# Shaping a nanobody against a STAS domain-containing protein

Our target is a STAS domain-containing protein from Nocardiaceae, and the sequence here may be just one domain of it.

Target sequence: MNNELADPATAAIAKGDVVFIGSSAALEDARTLAGALGHRRADTVDSSIDCAVVDDDVLDGICTATQAALLVQVRALDVPVLTVHDARTRFRIAAGVLSPT

The binder is a 122-residue nanobody that starts as: QVQLVESGGGMVQPGGSLRLSCAASGFTFSKYPMSWVRRAPGKGPEWVSTISSSQGLPYYADSVKGRFTISRDNAKNTLYLQMNSLKPEDTALYYCAREGDDAHSPEGMGYWGQGTQVTVSS

Here is the predicted structure of the unmutated complex.
């Protein structure tokens, strides 16, 4: 019956779970930015994710079998599938920090 | 080199409409989200709207939702902003903007044009 409750999160409130599909340095930078701006990383795909961020190579079919399977799962959902550039902008908008310098 | 050129500004009465254009060159336009930013007299820059690259997902500041419509034509390398129901507080220099090359910067906007002036007054 009894699941031990996890410790309360010590981090800021998450903005929404994000799935990252790919292995590029640009994707890693986007993941770091998302975390810094309060988005949680999802390791699994379900209808509760906010969006998926996908490398250009993965979108073009240059990817591992695991990456391809994740992309198929995400495309079966009604959630945004974003390039790295689109994702970086989306994260900044959601955090209210997008501005020119 | 990245170049962004805004046009379509002018003087209009409250309740009026204008359509802004931005001609882009020097980069692969279709790969980048594009934004409109405005600077009112005596104020800092204010984000207005963004449209995603190939999927056309629009985002709007609360102050312009329902009145402004962002769009893009990737074949013409052109960004648009249709502004309806204009108010005096929309008076500003409007800039077309793209994210900068520094992936680590939290601000995100590094390229913008000279702007086009929109003046809403009776």
């Amino acid at each position: 019956m009894n699941n031990e409750l996890a410790d309360p999160a010590t981090a800021a409130i998450a903005k929404g779970d994000v799935v990252f599909i790919g292995s590029s340095a640009a994707l890693e930078d986007a993941r770091t930015l998302a975390g810094a701006l309060g988005h949680r990383r999802a390791d699994t795909v379900d209808s509760s994710i906010d969006c998926a961020v996908v490398d250009d190579d993965v979108l073009d079919g240059i990817c591992t079998a695991t990456q391809a399977a994740l992309l198929v799962q995400v495309r079966a959902l009604d959630v945004p599938v974003l390039t790295v550039h689109d994702a970086r902008t989306r994260f900044r908008i959601a955090a209210g920090v997008l501005s020119p310098t | 080199q990245v170049q962004l050129v805004e046009s379509g500004g002018g003087m209009v009465q409250p309740g009026g409409s204008l359509r802004l254009s931005c001609a882009a060159s020097g980069f692969t336009f279709s790969k980048y989200p594009m934004s409109w930013v405005r600077r009112a007299p005596g104020k800092g820059p204010e984000w207005v709207s963004t449209i995603s690259s190939s999927q056309g997902l629009p985002y709007y500041a609360d102050s312009v939702k329902g009145r402004f419509t962002i769009s893009r034509d990737n074949a013409k390398n052109t960004l648009y902003l249709q502004m309806n129901s204009l108010k005096p507080e929309d008076t500003a220099l409007y800039y077309c903007a793209r994210e900068g090359d520094d992936a680590h910067s939290p601000e995100g906007m590094g390229y913008w044009g000279q702007g086009t002036q929109v003046t809403v007054s009776s």

The site on the target centres on a helical stretch carrying the polar and charged H85, D86, R88, T89, R90 and R92, along with the hydrophobic I93. Largely nonpolar loops flank it, around P80 and V81 on one side and L98 and P100 on the other.

Every structure and binding effect below is a model's prediction, and none is an experimental finding. Numbering runs sequentially along each chain, without an antibody scheme. Each candidate carries one or more swaps in the binder and is compared with the template, the best design so far.

1. Is the A103→E candidate a stronger binder? No, it is predicted to be far weaker. In CDR3, A103 rests against target R88, and with glutamate there the binder cannot be placed with confidence. An acid beside an arginine looks attractive on paper, but perhaps this spot has room only for something small. The starting design remains the template.

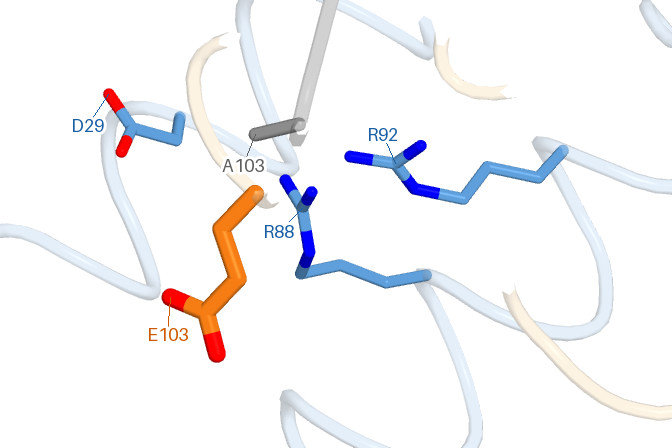
A103→E near target D29, R88 and R92, with the old side chain gray, the new one orange and target residues blue. Only one of the repeated predictions is pictured each time, with dashes for its possible hydrogen bonds; the text goes by what most predictions agree on, which may be fewer bonds.

2. Do S54→Y and E107→Y together impair binding? No, they improve predicted binding. In CDR2, S54 has no lasting partner, whereas tyrosine lies against target L59, V81 and T83, hydrogen-bonds to R75 and makes a backbone hydrogen bond to D86. Binder Q55 also settles against target V81. In CDR3, position 107 gives up target T101 and only grazes R92. The contacts point to Y54, whose ring and hydroxyl suit a mixed nonpolar and polar patch, but neither swap is tested alone. Both enter the template.

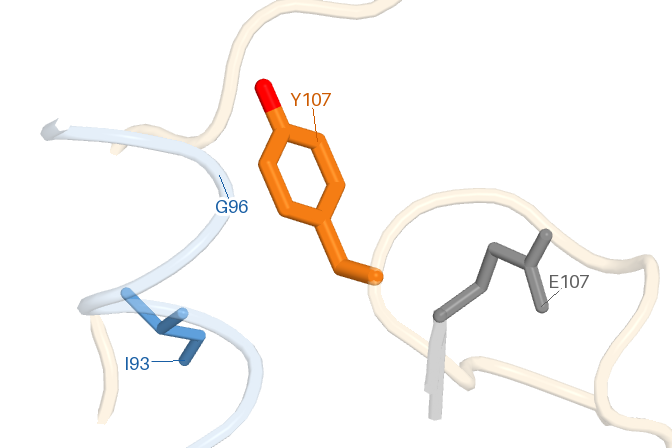
E107→Y near target I93 and G96, with the old binder laid onto the new pose.

3. How should we rate Q55→S? Very harmful to binding, by the prediction. Q55 in CDR2 leans on target V81 and hydrogen-bonds to its backbone, while the serine candidate yields no reliable bound arrangement. Serine is also polar, but is probably too short to make the same link. We keep Q55.

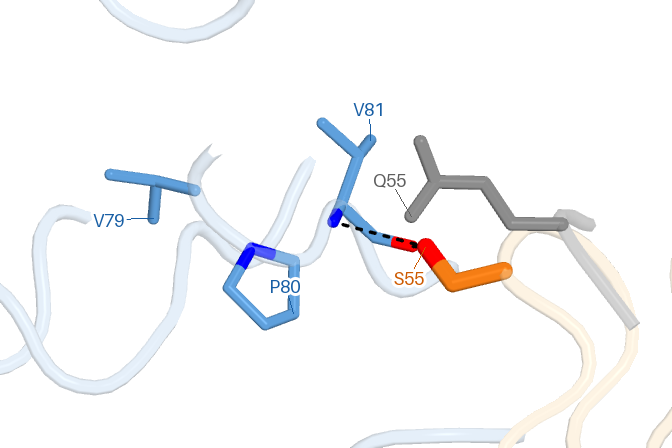
Q55→S beside target V79, P80 and V81.

4. With Q55→K, does the binder become less sticky toward the target? Yes, it is modelled as less sticky. Lysine retains neither the hydrogen bond nor the packing at target V81, and finds no steady substitute. Length alone seems insufficient, which suggests that glutamine's amide matters as well as its reach. The template stands.

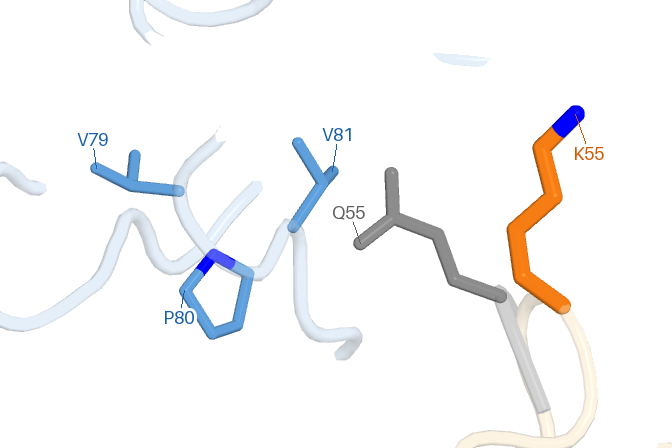
Q55→K beside target V79, P80 and V81.

5. What is the likely effect of E99→D? A predicted gain in binding. In CDR3, E99 touches and hydrogen-bonds to target H85 and forms a salt bridge with R88. With aspartate the pose shifts: the acid now touches and hydrogen-bonds to target T89 and pairs with R92, while the backbone of binder G100 gains hydrogen bonds to target H85 and T89. The same charge on a side chain one carbon shorter apparently lets the loop sit more snugly on the helix. D99 joins the template.

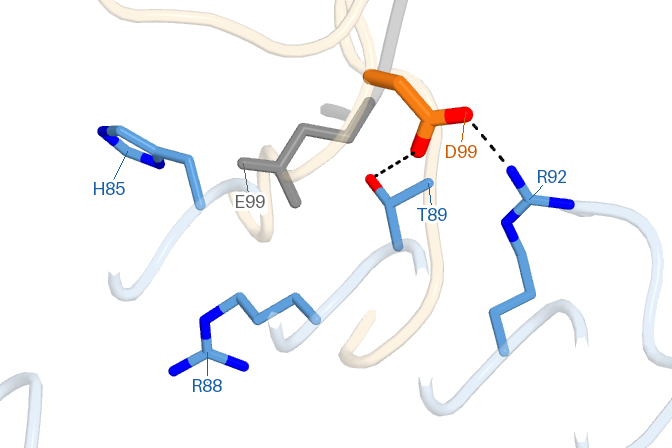
E99→D among target H85, R88, T89 and R92.

6. Is the S52→T candidate worse at binding than the template? Yes, it is computed to be worse. Either residue at this CDR2 position sits against target D86. Binder K31 gains a salt bridge to target D56 and binder S53 a hydrogen bond to target T83, but binder Y59 stops packing against target R90. The added methyl may nudge a closely fitted loop, at a cost the new bonds do not repay. S52 stays.

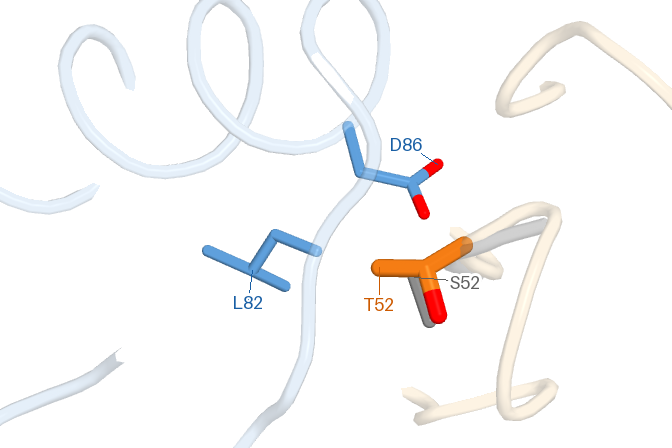
S52→T beside target L82 and D86.

7. Does pairing T50→N with S52→T make a stronger binder? No, the prediction is a weaker one. T50 in CDR2 nestles against target T89 and I93, which asparagine only brushes. T52 still meets target D86, but the pose moves, with binder S53 gaining a hydrogen bond to target T83 and binder Y59 leaving target I93. Asparagine may be too polar here, although S52→T is already unfavorable alone. Neither swap is kept.

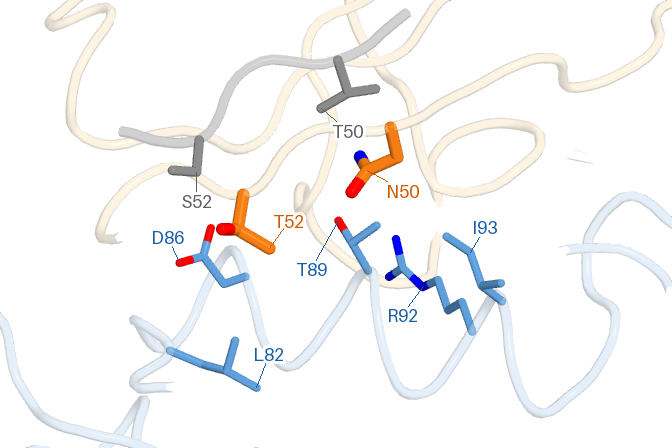
T50→N and S52→T with target L82, D86, T89, R92 and I93.

8. Does T50→Y impair binding? Yes, predicted binding is badly impaired. Tyrosine still contacts target T89 and I93, as threonine does, but binder Y59 loses its packing against target R90 and I93. The large ring plausibly holds its place at a neighbour's expense. The template keeps T50.

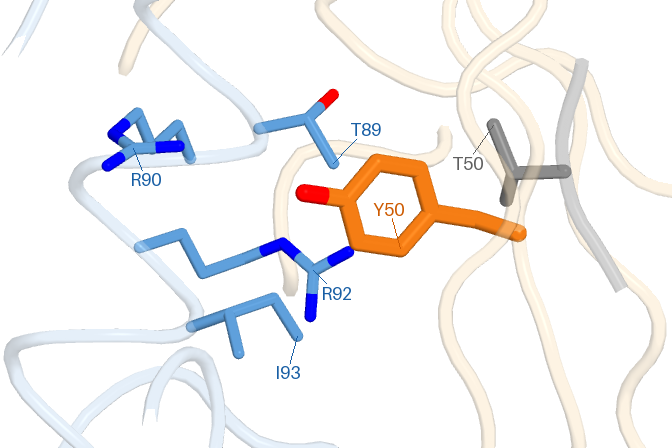
T50→Y with target T89, R90, R92 and I93.

9. How does Q55→T rate as a change to binding? It is expected to be very harmful. In the current template, glutamine lies against target P80 and V81 and bonds to the V81 backbone, whereas threonine just skims V81 and D86. New contacts from binder K31 to target D56 and binder Y54 to target T83 do not compensate. As with serine and lysine, the missing feature seems to be an amide at the right distance. Q55 remains.

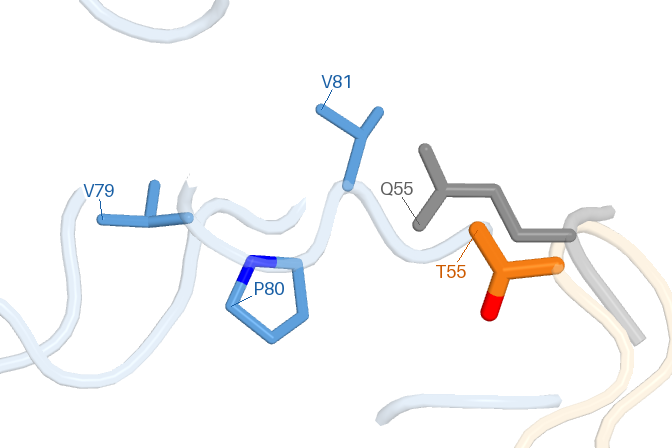
Q55→T beside target V79, P80 and V81.

10. Does S52→R make the binder less sticky? Yes, far less sticky in the model. Serine fits against target D86, and the arginine candidate has no trustworthy placement to inspect. Taken with the threonine result, this suggests that space at position 52 is tight, even for a complementary charge. The template is unchanged.

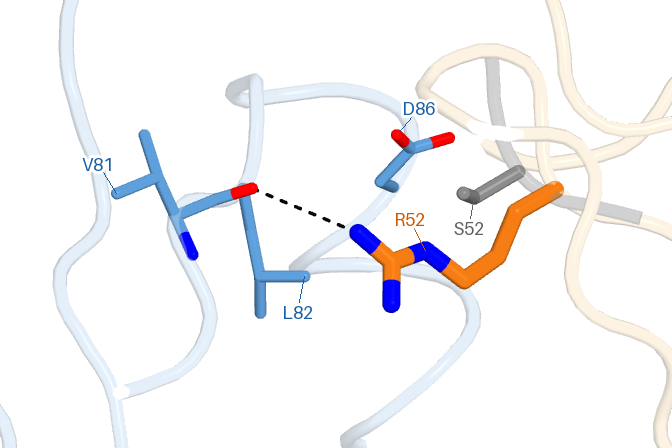
S52→R near target V81, L82 and D86.

11. What should we expect from S35→P with T50→G? A large predicted loss in binding. In CDR1, S35 only grazes target R92, and proline instead touches T89, while glycine at binder position 50 abandons target T89 and I93. The pose shifts, and although binder Y54, D99 and S105 pick up contacts, D99 loses its packing on target T89 and binder G100 loses its backbone bonds to the helix. Glycine may leave a gap and proline may strain the backbone, but we cannot separate their effects. Both are dropped.

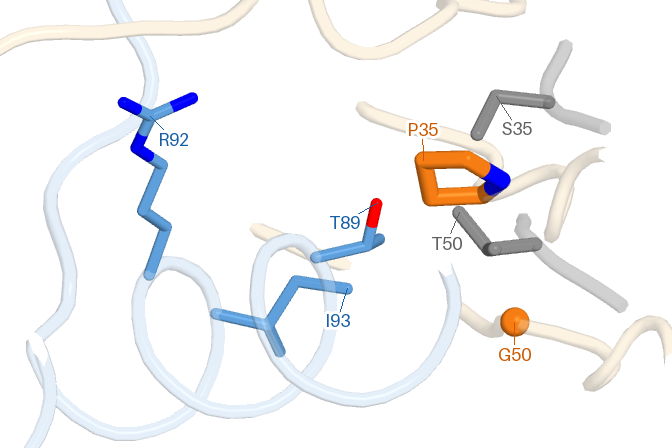
T50→G and S35→P with target T89, R92 and I93.

12. Is the candidate with Y54→K and M109→E a worse binder than the template? Yes, it is predicted to be far worse. In a shifted pose, lysine touches only target T83, giving up tyrosine's contacts with L59, V81, R75 and D86. In CDR3, glutamate loses methionine's hold on target L98. Each swap puts a charge where nonpolar surfaces used to meet, so either or both could be responsible. Neither goes forward.

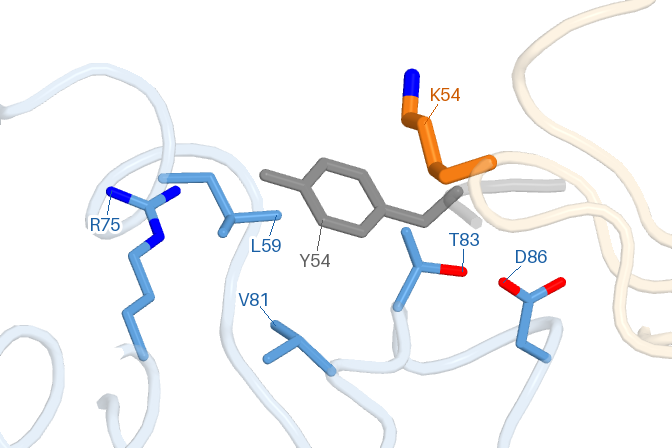
Y54→K with target L59, R75, V81, T83 and D86.

13. Is the L57→D candidate a stronger binder? No, it is modelled as weaker. L57 in CDR2 rests on target P80, which aspartate hardly reaches. A short, charged side chain is presumably a poor partner for the nonpolar proline ring, and a new contact between binder Y107 and target S99 does not make up the difference. We keep L57.

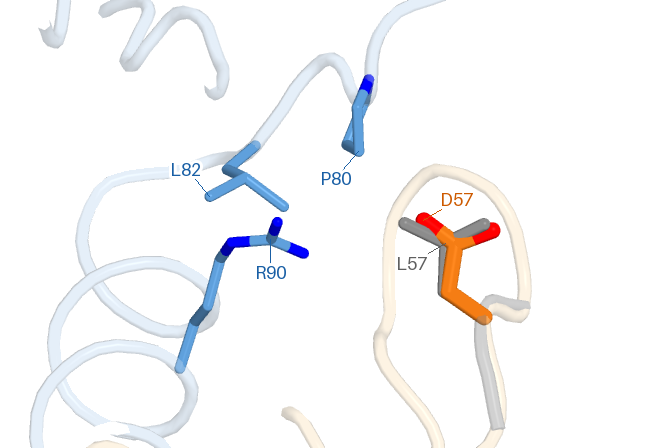
L57→D near target P80, L82 and R90.

14. Do Y32→Q and G100→T impair binding? Yes, computed binding is impaired. Y32 in CDR1 lies against target H85, while glutamine makes only glancing contact. Threonine at binder position 100 loses glycine's backbone bonds to target H85 and T89 and merely brushes R92. The pose shifts, adding contacts for binder Y54 and S105. Losing the ring and crowding the backbone are both plausible causes, but neither is isolated. The template stands.

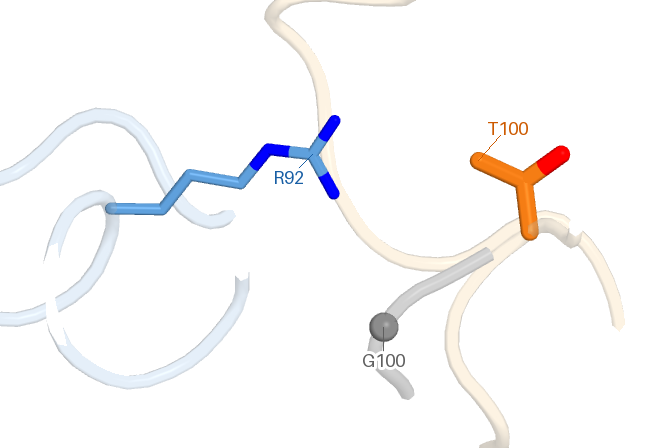
G100→T near target R92, with the old binder laid onto the new pose.

15. How would you rate S53→R? The prediction makes it very harmful to binding. S53 in CDR2 hydrogen-bonds to target D86 through both backbone and side chain, and with arginine no convincing complex emerges. The small hydroxyl probably supplies a close geometry that a long, positive side chain cannot reproduce. S53 stays.

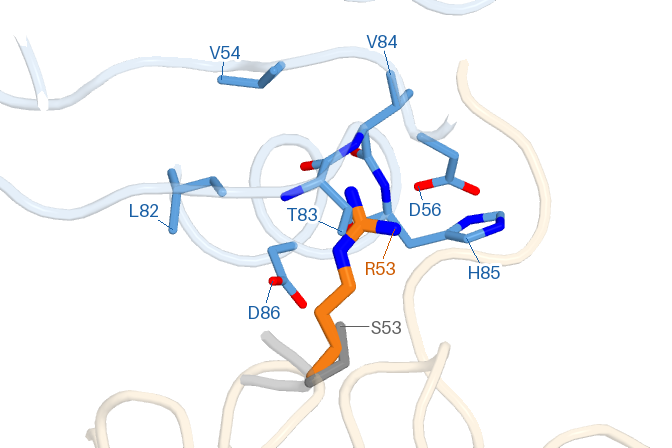
S53→R laid onto the earlier design's pose, near target residues including D56, T83, H85 and D86.

16. With K31→L, does the binder become less sticky? Yes, it is predicted to be less sticky. K31 in CDR1 lightly touches target D56, T83 and H85. Leucine keeps only the faint H85 contact, and binder P33 comes away from target D86. Lysine may offer a loose attraction to the acidic D56 that leucine lacks. We retain K31.

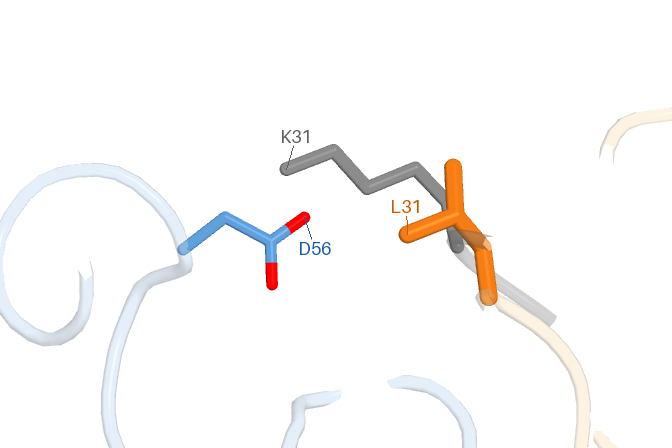
K31→L near target D56.

17. What is the likely effect of P58→T? A gain in modelled binding. Neither residue at this CDR2 position steadily touches the target, although binder Y107, over in CDR3, gains contact with target V97. Replacing proline might relax the backbone, but the local contacts do not explain the result. T58 enters the template.

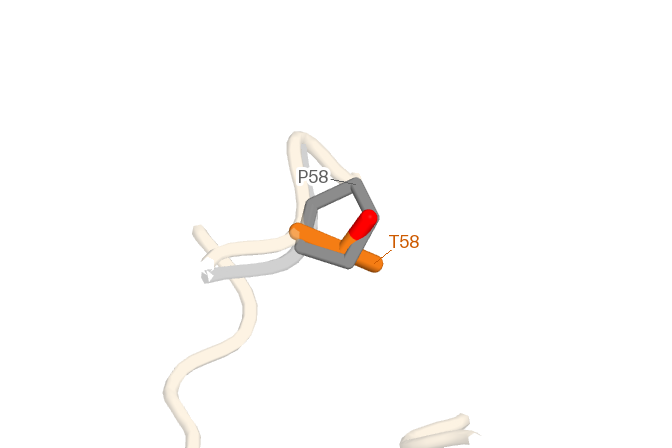
P58→T, with no target residue close enough to be drawn.

18. Is the P33→A candidate worse at binding than the template? Yes, far worse by the prediction. In CDR1, P33 fits against target H85, D86 and T89, while alanine reaches only T89. The proline ring likely provides both a packing surface and a firm loop shape. P33 remains.

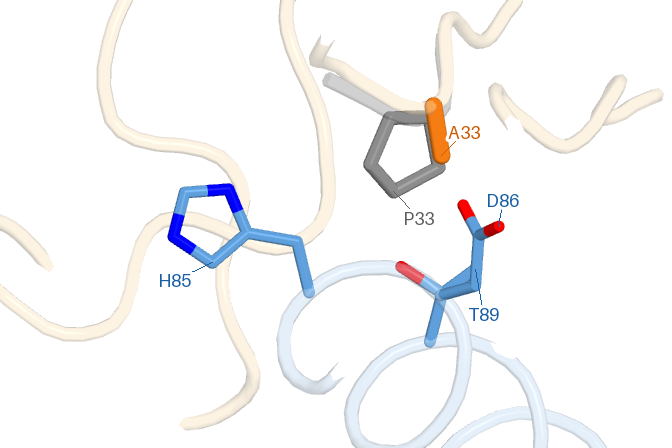
P33→A against target H85, D86 and T89.

19. Is the D99→E candidate a stronger binder? No, it is predicted to be weaker. The longer acid leaves target T89 and R92 and returns to H85 and R88. As the pose shifts, binder S105 gains a backbone bond to target R92, but binder G100 loses its bonds to the helix and binder E46 leaves target P100. This mirrors candidate 5 and supports the inference that the acid's length sets how CDR3 sits. D99 stays.

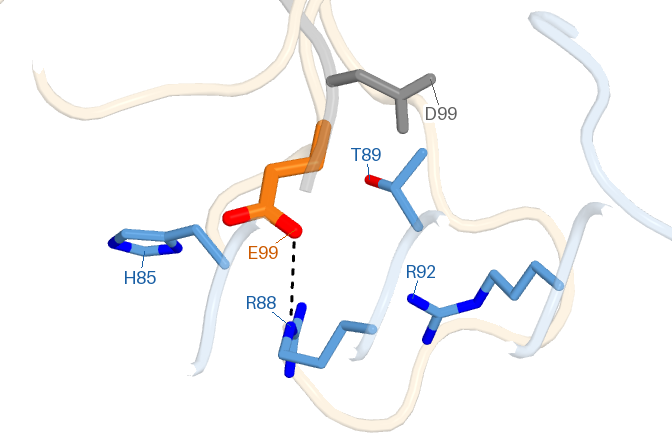
D99→E among target H85, R88, T89 and R92.

The best design overall is candidate 17, which carries S54→Y, P58→T, E99→D and E107→Y. It is predicted to bind far better than the start, and its interface is modelled with confidence.

Its sequence is: QVQLVESGGGMVQPGGSLRLSCAASGFTFSKYPMSWVRRAPGKGPEWVSTISSYQGLTYYADSVKGRFTISRDNAKNTLYLQMNSLKPEDTALYYCARDGDDAHSPYGMGYWGQGTQVTVSS

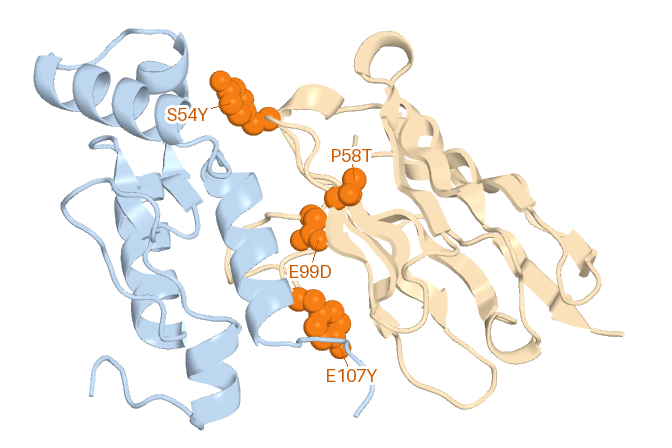
The whole final complex, with the target pale blue, the binder pale orange and the side chains that differ from the start as orange spheres.

So what does this target want from a binder? In CDR2, the predictions favor small serines at 52 and 53 against target D86, and glutamine at 55 to reach the backbone of target V81. They favor a compact threonine at 50 against target T89 and I93, leaving binder Y59 free to lie on target R90 and I93. Threonine is preferred to proline at 58, for reasons that remain unclear.

Along the target helix, the favored binder presents the rings of Y32 and P33, with lysine nearby at 31. A short acid at 99 engages target T89 and R92, and glycine at 100 offers its backbone to target H85 and T89. Tyrosines at 54 and 107 are favored as a pair: in the final model, the first covers target L59 and V81 and bonds to R75, while the second lies on target V97 and L98. The binder's framework also meets that loop through P45, E46 and W47, though no swap tests them.

The predictions argue against adding bulk at binder positions 50, 52 and 53, trimming 33 or 55, and placing a charge on a nonpolar contact such as 57. They also warn against choosing a residue just because an opposite charge is nearby, since arginine at 52 or 53 and glutamate at 103 all fare very poorly. On this surface, a side chain apparently has to fit before its charge can help.